The starting design was an 89-residue helical minibinder set against a resolvase/invertase-type recombinase catalytic domain-containing protein from Flavonifractor plautii. Every structure and binding outcome here was computed, not measured.

Starting binder: SLSPYAQRLLRLLEQPEPDAEEADRLLEEIARNDPDPRVRRRAARTRARLRRLRARAERARRDPAALERIRIRMFRILQAFIFPLEFQQ

Target: MRDKKNRLRVAIYMRVAQKEQCEEAVTAMKSQEAVLEQITQNSGNVIVGRFEDYGSGIDYRRPGLCAALEMVKSGQADALLMKNENRLGRNVSENLRLVAALRKTGRRIFFADNLIW

A model of the two together, with the target as the first chain:
Amino acid sequence: MRDKKNRLRVAIYMRVAQKEQCEEAVTAMKSQEAVLEQITQNSGNVIVGRFEDYGSGIDYRRPGLCAALEMVKSGQADALLMKNENRLGRNVSENLRLVAALRKTGRRIFFADNLIW
Amino acid sequence: SLSPYAQRLLRLLEQPEPDAEEADRLLEEIARNDPDPRVRRRAARTRARLRRLRARAERARRDPAALERIRIRMFRILQAFIFPLEFQQ
Repeated sequence: MRDKKNRLRVAIYMRVAQKEQCEEAVTAMKSQEAVLEQITQNSGNVIVGRFEDYGSGIDYRRPGLCAALEMVKSGQADALLMKNENRLGRNVSENLRLVAALRKTGRRIFFADNLIW
Repeated sequence: SLSPYAQRLLRLLEQPEPDAEEADRLLEEIARNDPDPRVRRRAARTRARLRRLRARAERARRDPAALERIRIRMFRILQAFIFPLEFQQ
């Protein structure tokens, strides 16, 4: 378990592909959130923000993603956690650029699917 | 905390064009020496994947677009191995 003085302040981000917030989409969103919360707690880290979008990962100007990135860029969070790279977006080169840009400032993006279990 | 070889691999990835031979050597050392057997197994698998991609790059050395796609894939594979270690330790 992580020491309190080394805890990461984590913003979690969820996205489902459906634009309409039907019951199935809302349930899928809540399921993603619950998993990311459990992973963050089990790693000794703390959630400081929760952000979500309903829609495709093609356009990176999604309100939830932008707000999550702003919290991290401003230093209010140390890291952004999401299920996998596809939640960030569908463009591999853009994802690499975003990850590198945040790391250059000392911040991080993590993908839960890549964590070691 | 990260093992010394894992720390060196992380630093290598901060370079614009990480040295593939050095990454290979660091992955071998992690696969042999990391205290966590799960990390050792993933390092070995990661090394094997990268060696196959390096062989593909050699065969495609006269195709700049293919080389760039392979380079990007190799970089993503290294990141997927080493970055998660920062979250859990």

The binder's fourth helix made most of the contact, running past target V92, L96, V99 and R103. Near its end, binder E86 formed salt bridges with target R103 and R108, and binder F87 sat among target I39, S43, L81, F110 and L115. The third helix reached target N114, I116 and W117.

## Round 1: R42M, F83I, L85M, Q88E

Binder R42 and Q88 hydrogen-bonded to the target backbone at N114 and I116 respectively, F83 rested on target V99 and R103, and L85 grazed target I116. With these changes introduced, the prediction was much looser binding. No reliable placement emerged, so the responsible change could not be identified. The start remained the working design.

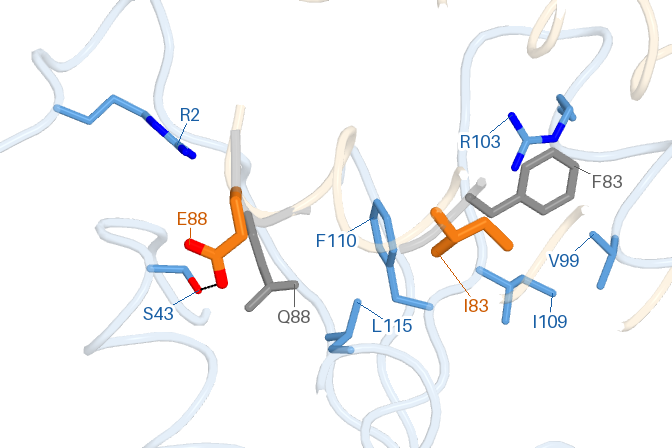
Q88E and F83I near target R2, S43, V99, R103 and L115, with old side chains gray, new ones orange and target residues blue. These views use one predicted model apiece and draw its polar contacts as dashes; the text goes by what most predictions agree on, which may be fewer bonds.

## Round 2: F83Q

F83 lay against target V99 and R103. Placed in the working design, glutamine shifted predicted binding favorably, and it was kept. Q83 hydrogen-bonded to target N114 and the backbone of I109 and F111, while leaning on F110. The binder also moved, bringing its I72 onto target V92 and L96 and its R42 away from N114. An amide can donate and accept hydrogen bonds, which probably suited this strand backbone better than a phenyl ring.

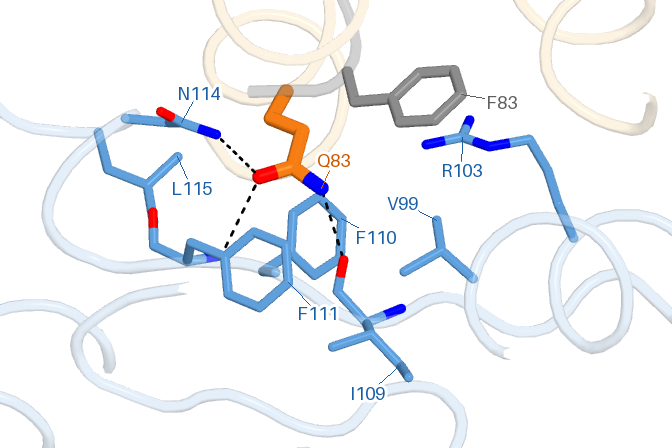
F83Q with target V99, R103, I109, F110, F111 and N114.

## Round 3: E14P, I72A, A80G

Binder E14 touched target R103 and K104, I72 covered target V92 and L96, and A80 brushed target N114. Versus the working design, the variant was predicted to bind worse and was dropped. P14 kept the same neighbours, but A72 hardly reached its own. Lost packing may have contributed, as may proline and glycine, which both tend to destabilize helices.

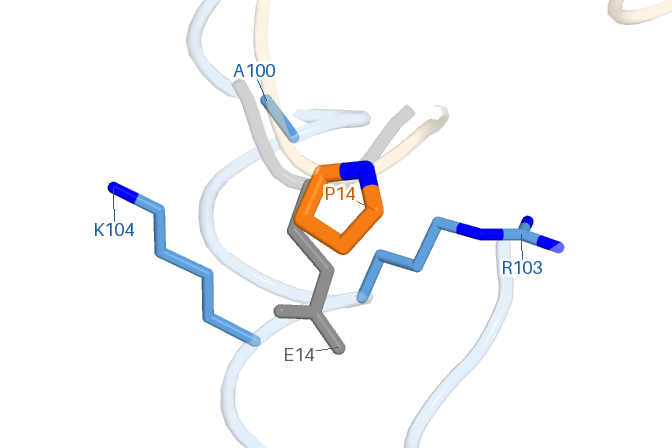
E14P with target A100, R103 and K104.

## Round 4: L10E, I72D, I82L

Binder L10 skimmed target R103 and R108, I72 lay on target V92 and L96, and I82 just reached R103. Under this variant, the modelled interaction was favoured, and all three changes were carried forward. E10 formed a salt bridge with target R108. D72 kept its packing and hydrogen-bonded to target S93, as did binder E68, while L82 had no lasting contact. The new polar pairings plausibly helped, though the changes arrived together.

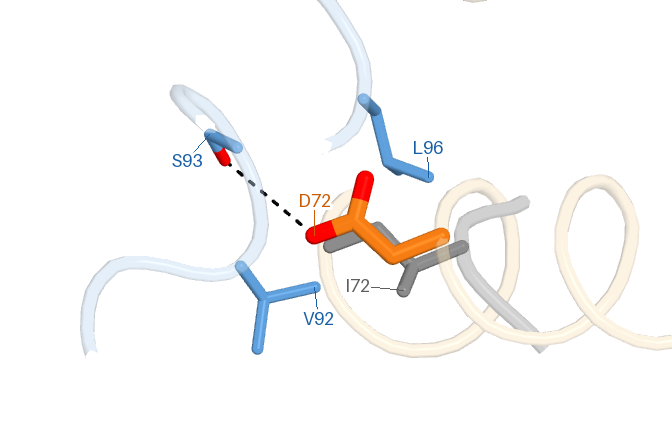
I72D with target V92, S93 and L96.

## Round 5: F87Y

F87 nestled among target L8, I39, T40, S43, F110 and L115, with backbone hydrogen bonds to R2 and N45. Under F87Y, predicted affinity fell sharply, so phenylalanine stayed. Tyrosine lost those hydrogen bonds and its contact with target I39 and T40. This largely nonpolar pocket may accommodate an extra hydroxyl poorly.

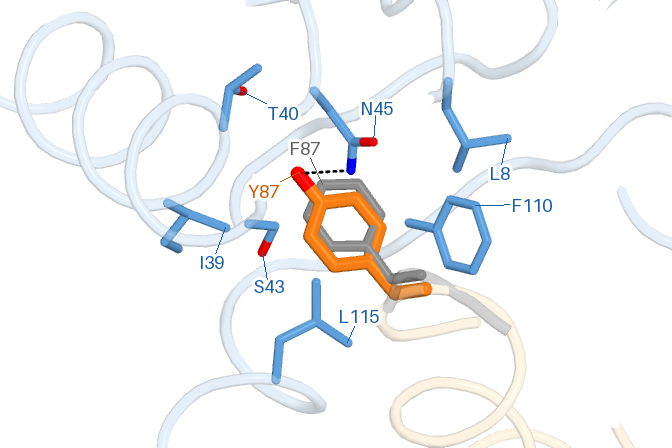
F87Y with target L8, I39, T40, S43, F110 and L115.

## Round 6: A80W, E86P

Binder A80 lightly touched target N114, while E86 paired with target R103 and R108 and rested on F110. Introducing both changes gave far looser predicted binding, and neither was kept. The binder could not be placed with confidence. Proline removes the charge and a helical backbone hydrogen bond, and tryptophan adds considerable bulk, so either could have been responsible.

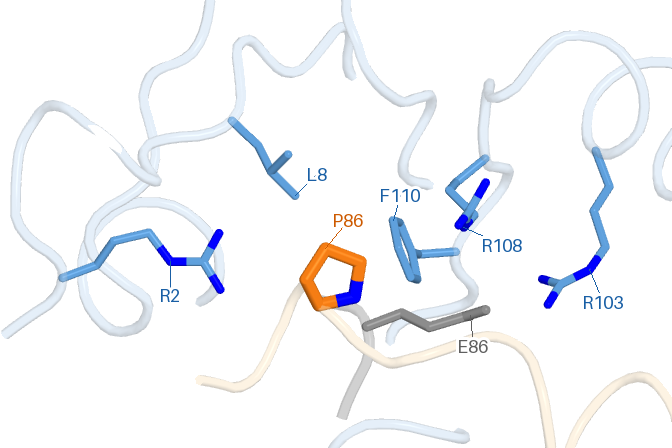
E86P with target R103, R108 and F110.

## Round 7: E86K

This time E86, the partner of target R103 and R108, was changed alone. Lysine shifted predicted binding very unfavorably and was discarded. There was no dependable structure to inspect, but a positive charge beside these arginines would likely replace attraction with repulsion.

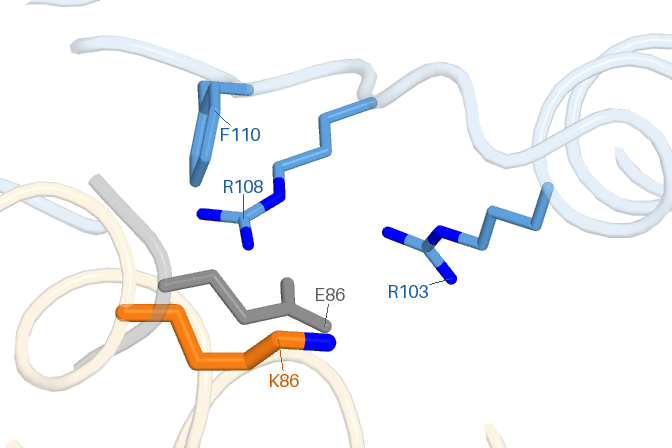
E86K with target R103, R108 and F110.

## Round 8: E86S

The same glutamate, bridging target R103 and R108, became a small neutral residue. Versus the working design, E86S was computed to bind worse, so glutamate remained. Serine still touched target F110 but made no salt bridges. The penalty was smaller than with lysine, suggesting that losing the negative charge hurt and reversing it hurt more.

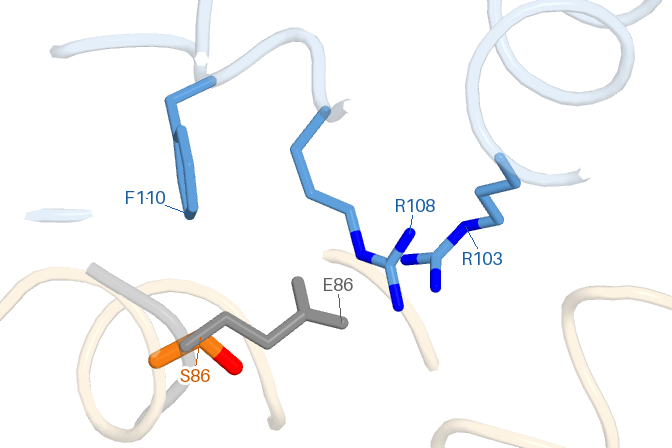
E86S with target R103, R108 and F110.

## Round 9: F75Y, Q88N

Binder F75 lay on target L96 and V99, and the backbone of Q88 hydrogen-bonded to target R2. With this pair, the predicted interaction was favoured, and both joined the working design. Y75 extended the ring's contact to target A100, and N88 hydrogen-bonded to target S43. Either the broader coverage or the new polar anchor could explain the gain.

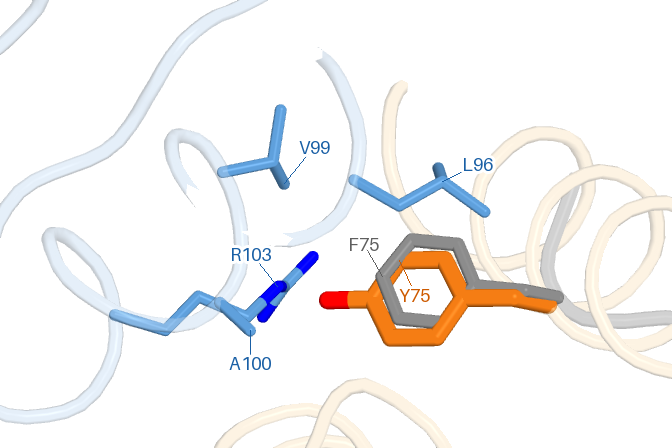
F75Y with target L96, V99, A100 and R103.

## Round 10: E10I, R76K, Q83H, N88F

Binder E10 and R76 formed salt bridges with target R108 and E85 respectively. Q83 bonded to target I109, F111 and N114, and N88 to target S43. Under these changes, predicted affinity went down, and the set was dropped. Both salt bridges vanished, F88 merely lay against target S43 and L115, and H83 retained only the F111 hydrogen bond. New contacts elsewhere, including with target W117, apparently did not compensate.

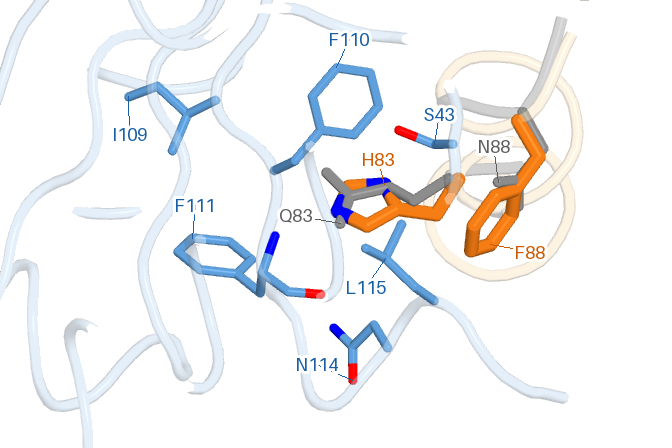
Q83H and N88F with target S43, I109, F111, N114 and L115.

## Round 11: E14R, E68K, Y75R, E86L

Binder E14 touched target R103 and K104, E68 bonded to target S93, Y75 covered target L96, V99 and A100, and E86 paired with target R103 and R108. Introducing all four gave much looser modelled binding, and none was retained. The binder shifted: K68 and R75 found no stable partner, R14 moved to target G106, and L86 packed without salt bridges. Adding so much positive charge opposite a basic surface was a likely problem.

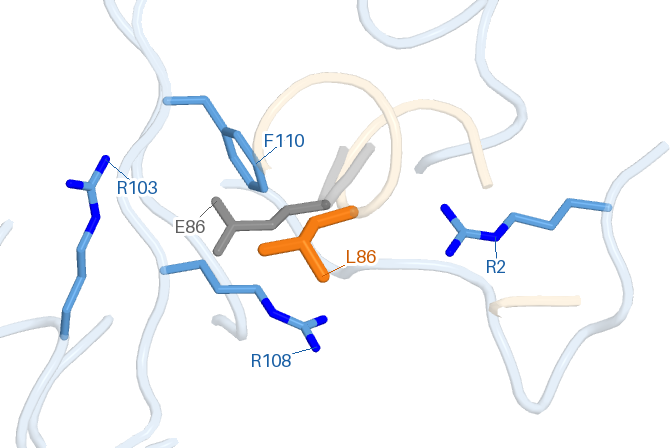
E86L with target R103, R108 and F110.

## Round 12: E10L, E14Q, Y75Q, Q83F

Binder E10 and E14 faced target R108, R103 and K104, Y75 covered the patch around target L96, and Q83 bonded to target I109, F111 and N114. In the working design, this combination shifted predicted binding strongly for the worse and was set aside. No trustworthy pose resulted. It reversed the round 2 gain, but the other changes could also have mattered.

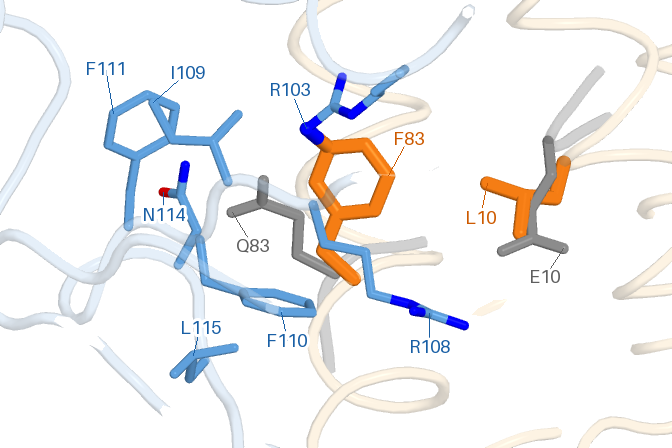
Q83F and E10L with target R103, R108, I109, F111 and N114.

## Round 13: Q15W, Q83W

Binder Q15 grazed target A100 and K104, while Q83 held its hydrogen bonds to target I109, F111 and N114. Versus the working design, the double tryptophan was predicted to bind far worse and was not kept. W15 lay on target L96, R97 and A100. W83 touched target V99 and I109 through F111 without hydrogen bonding, and binder E14 lost its contacts. Added hydrophobic surface seemed a poor substitute for the amide's bonds, although W15 may share the blame.

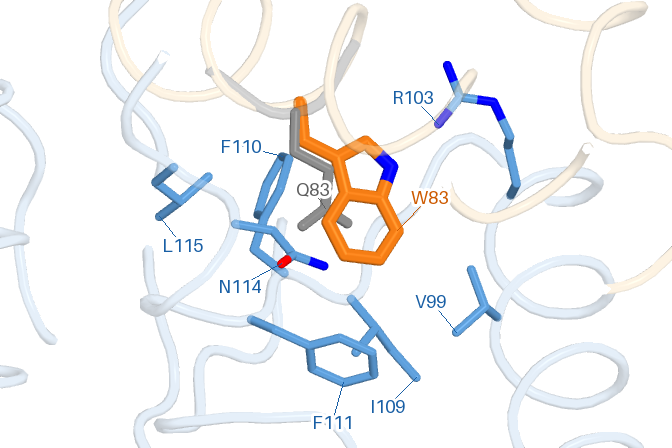
Q83W with target V99, I109, F110, F111 and N114.

## Round 14: L82I

Binder L82 made only glancing contact with target R103. With isoleucine, the modelled interaction was disfavoured, so leucine stayed. I82 touched R103 just as faintly, and the contacts did not explain the result. Leucine's greater preference for helices is one possibility.

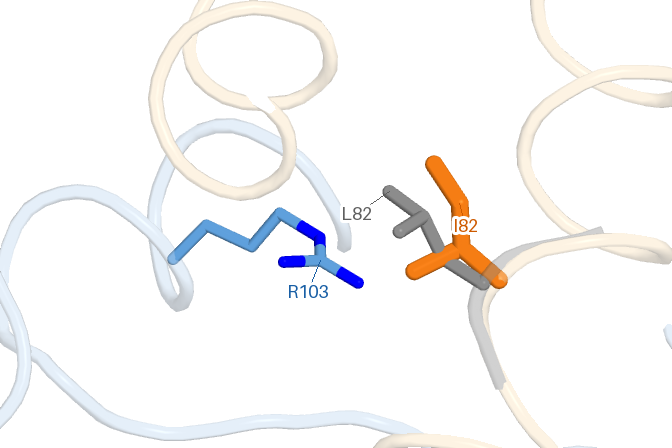
L82I beside target R103.

## Round 15: E10D, D72S, F87Y

Binder E10 paired with target R108, D72 bonded to target S93 while touching V92 and L96, and F87 filled its pocket. Under this trio, predicted affinity went down, and the working design stood. D10 bridged both target R103 and R108, but S72 lost the hydrogen bond and most of its packing. Y87 stayed seated this time and bonded to target T40. Tyrosine could therefore fit in the model, yet neither variant carrying it came out ahead.

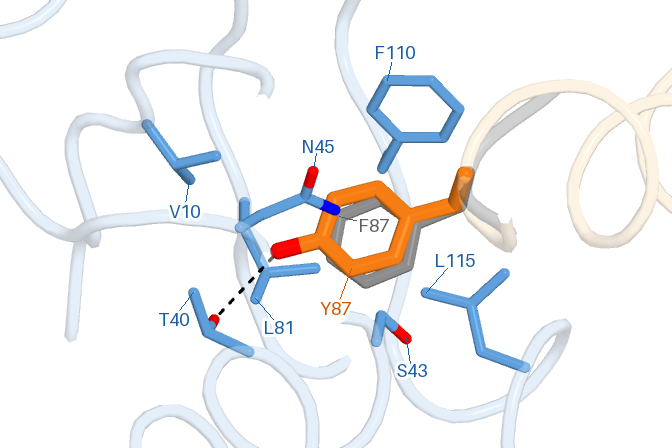
F87Y with target V10, T40, S43, N45, F110 and L115.

## Round 16: Q15D, E17D, R76Q, Q79N

Binder Q15 skimmed target A100 and K104, and E17 had no consistent contact. R76 formed a salt bridge with target E85 and touched L96, while Q79 rested on target F111. Introducing these changes gave tighter predicted binding, and all were carried forward. Q76 hydrogen-bonded to target E85, N79 bonded to target R103, and the aspartates made little or no contact. The new hydrogen bonds may have helped, as may a more negative binder facing a basic surface.

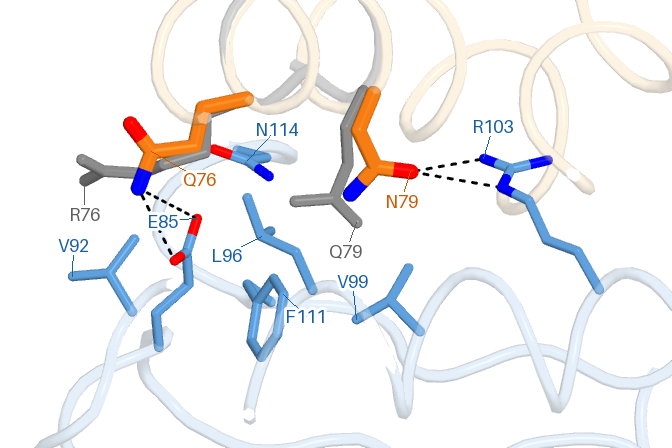
R76Q and Q79N with target E85, L96, R103 and F111.

## Round 17: Q7Y, E10Q, E68K, D72N

Binder Q7 had no regular partner, E10 paired with target R108, and E68 and D72 bonded to target S93. These changes left predicted binding about where it was and were not adopted. Y7 stayed clear of the target, Q10 and K68 lost their polar links, and N72 kept the S93 bond. The charges at these positions appeared dispensable, at least in this combination.

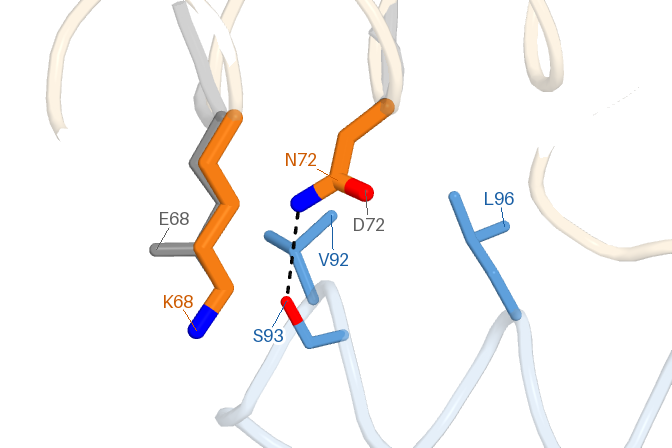
D72N and E68K with target V92, S93 and L96.

## Round 18: F87L

F87 sat against target I39, T40, S43, F110 and L115. Versus the working design, leucine was predicted to bind far worse and was rejected. No convincing placement remained. Leucine is also hydrophobic, so the pocket probably depended on the size and flat shape of the ring.

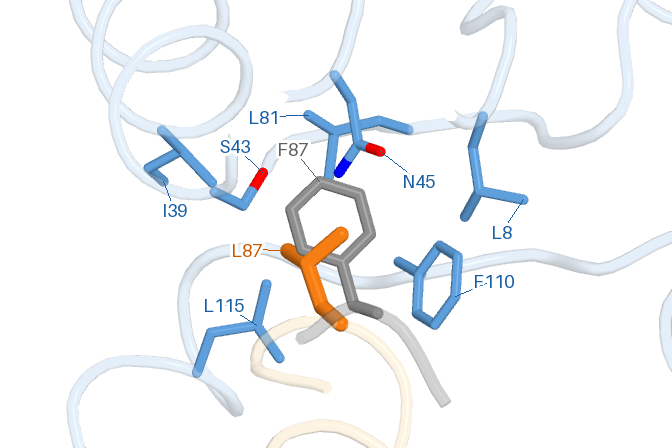
F87L with target I39, S43, L81, F110 and L115.

## Round 19: Y75Q

Y75 spanned target L96, V99 and A100. Under Y75Q, the computed interaction was strongly disfavoured, and tyrosine stayed. Glutamine reached only target L96, and neighbouring binder Q76 lost its hold on target E85. A slim polar side chain presumably could not cover this nonpolar patch.

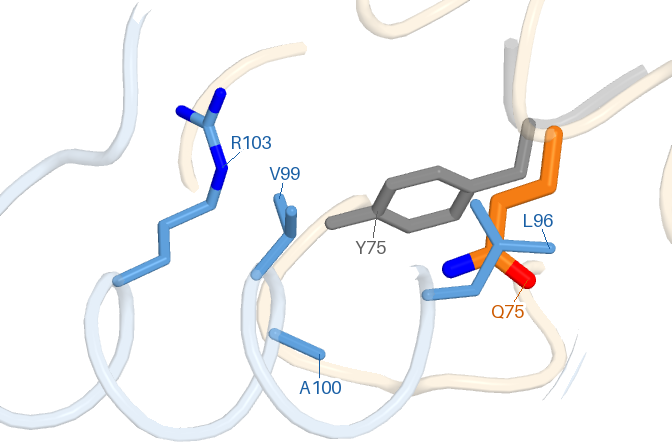
Y75Q with target L96, V99, A100 and R103.

## The final design and what the target wants

The best design came from round 16 and combined L10E, Q15D, E17D, I72D, F75Y, R76Q, Q79N, I82L, F83Q and Q88N. It was predicted to bind far better than the start, with a confidently modelled interface.

Final binder: SLSPYAQRLERLLEDPDPDAEEADRLLEEIARNDPDPRVRRRAARTRARLRRLRARAERARRDPAALERIRDRMYQILNAFLQPLEFNQ

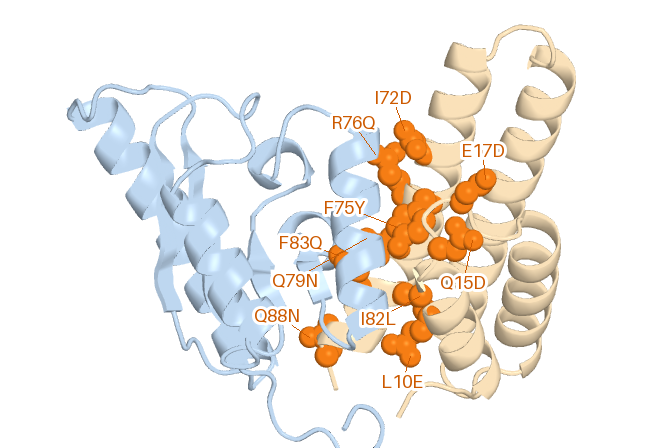
The final complex, with the target pale blue, the binder pale orange and side chains that differ from the start as orange spheres.

The predictions favored an interface carried by binder positions 75, 83, 86 and 87. Position 75 wanted an aromatic ring over target L96, V99 and A100, and 83 wanted glutamine to hydrogen-bond with the backbone of target I109 and F111. Position 86 wanted glutamate beside target R103 and R108, and 87 wanted phenylalanine in the pocket around target I39, F110 and L115.

Around these, the predictions favored leucine over isoleucine at binder position 82. With weaker evidence from grouped changes, they also favored polar side chains at 72, 76, 79 and 88, bonding to target S93, E85, R103 and S43 respectively. They argued against removing or reversing the charge at 86, putting bulky rings at 83, replacing the ring at 75 with a polar chain, and using leucine or tyrosine at 87.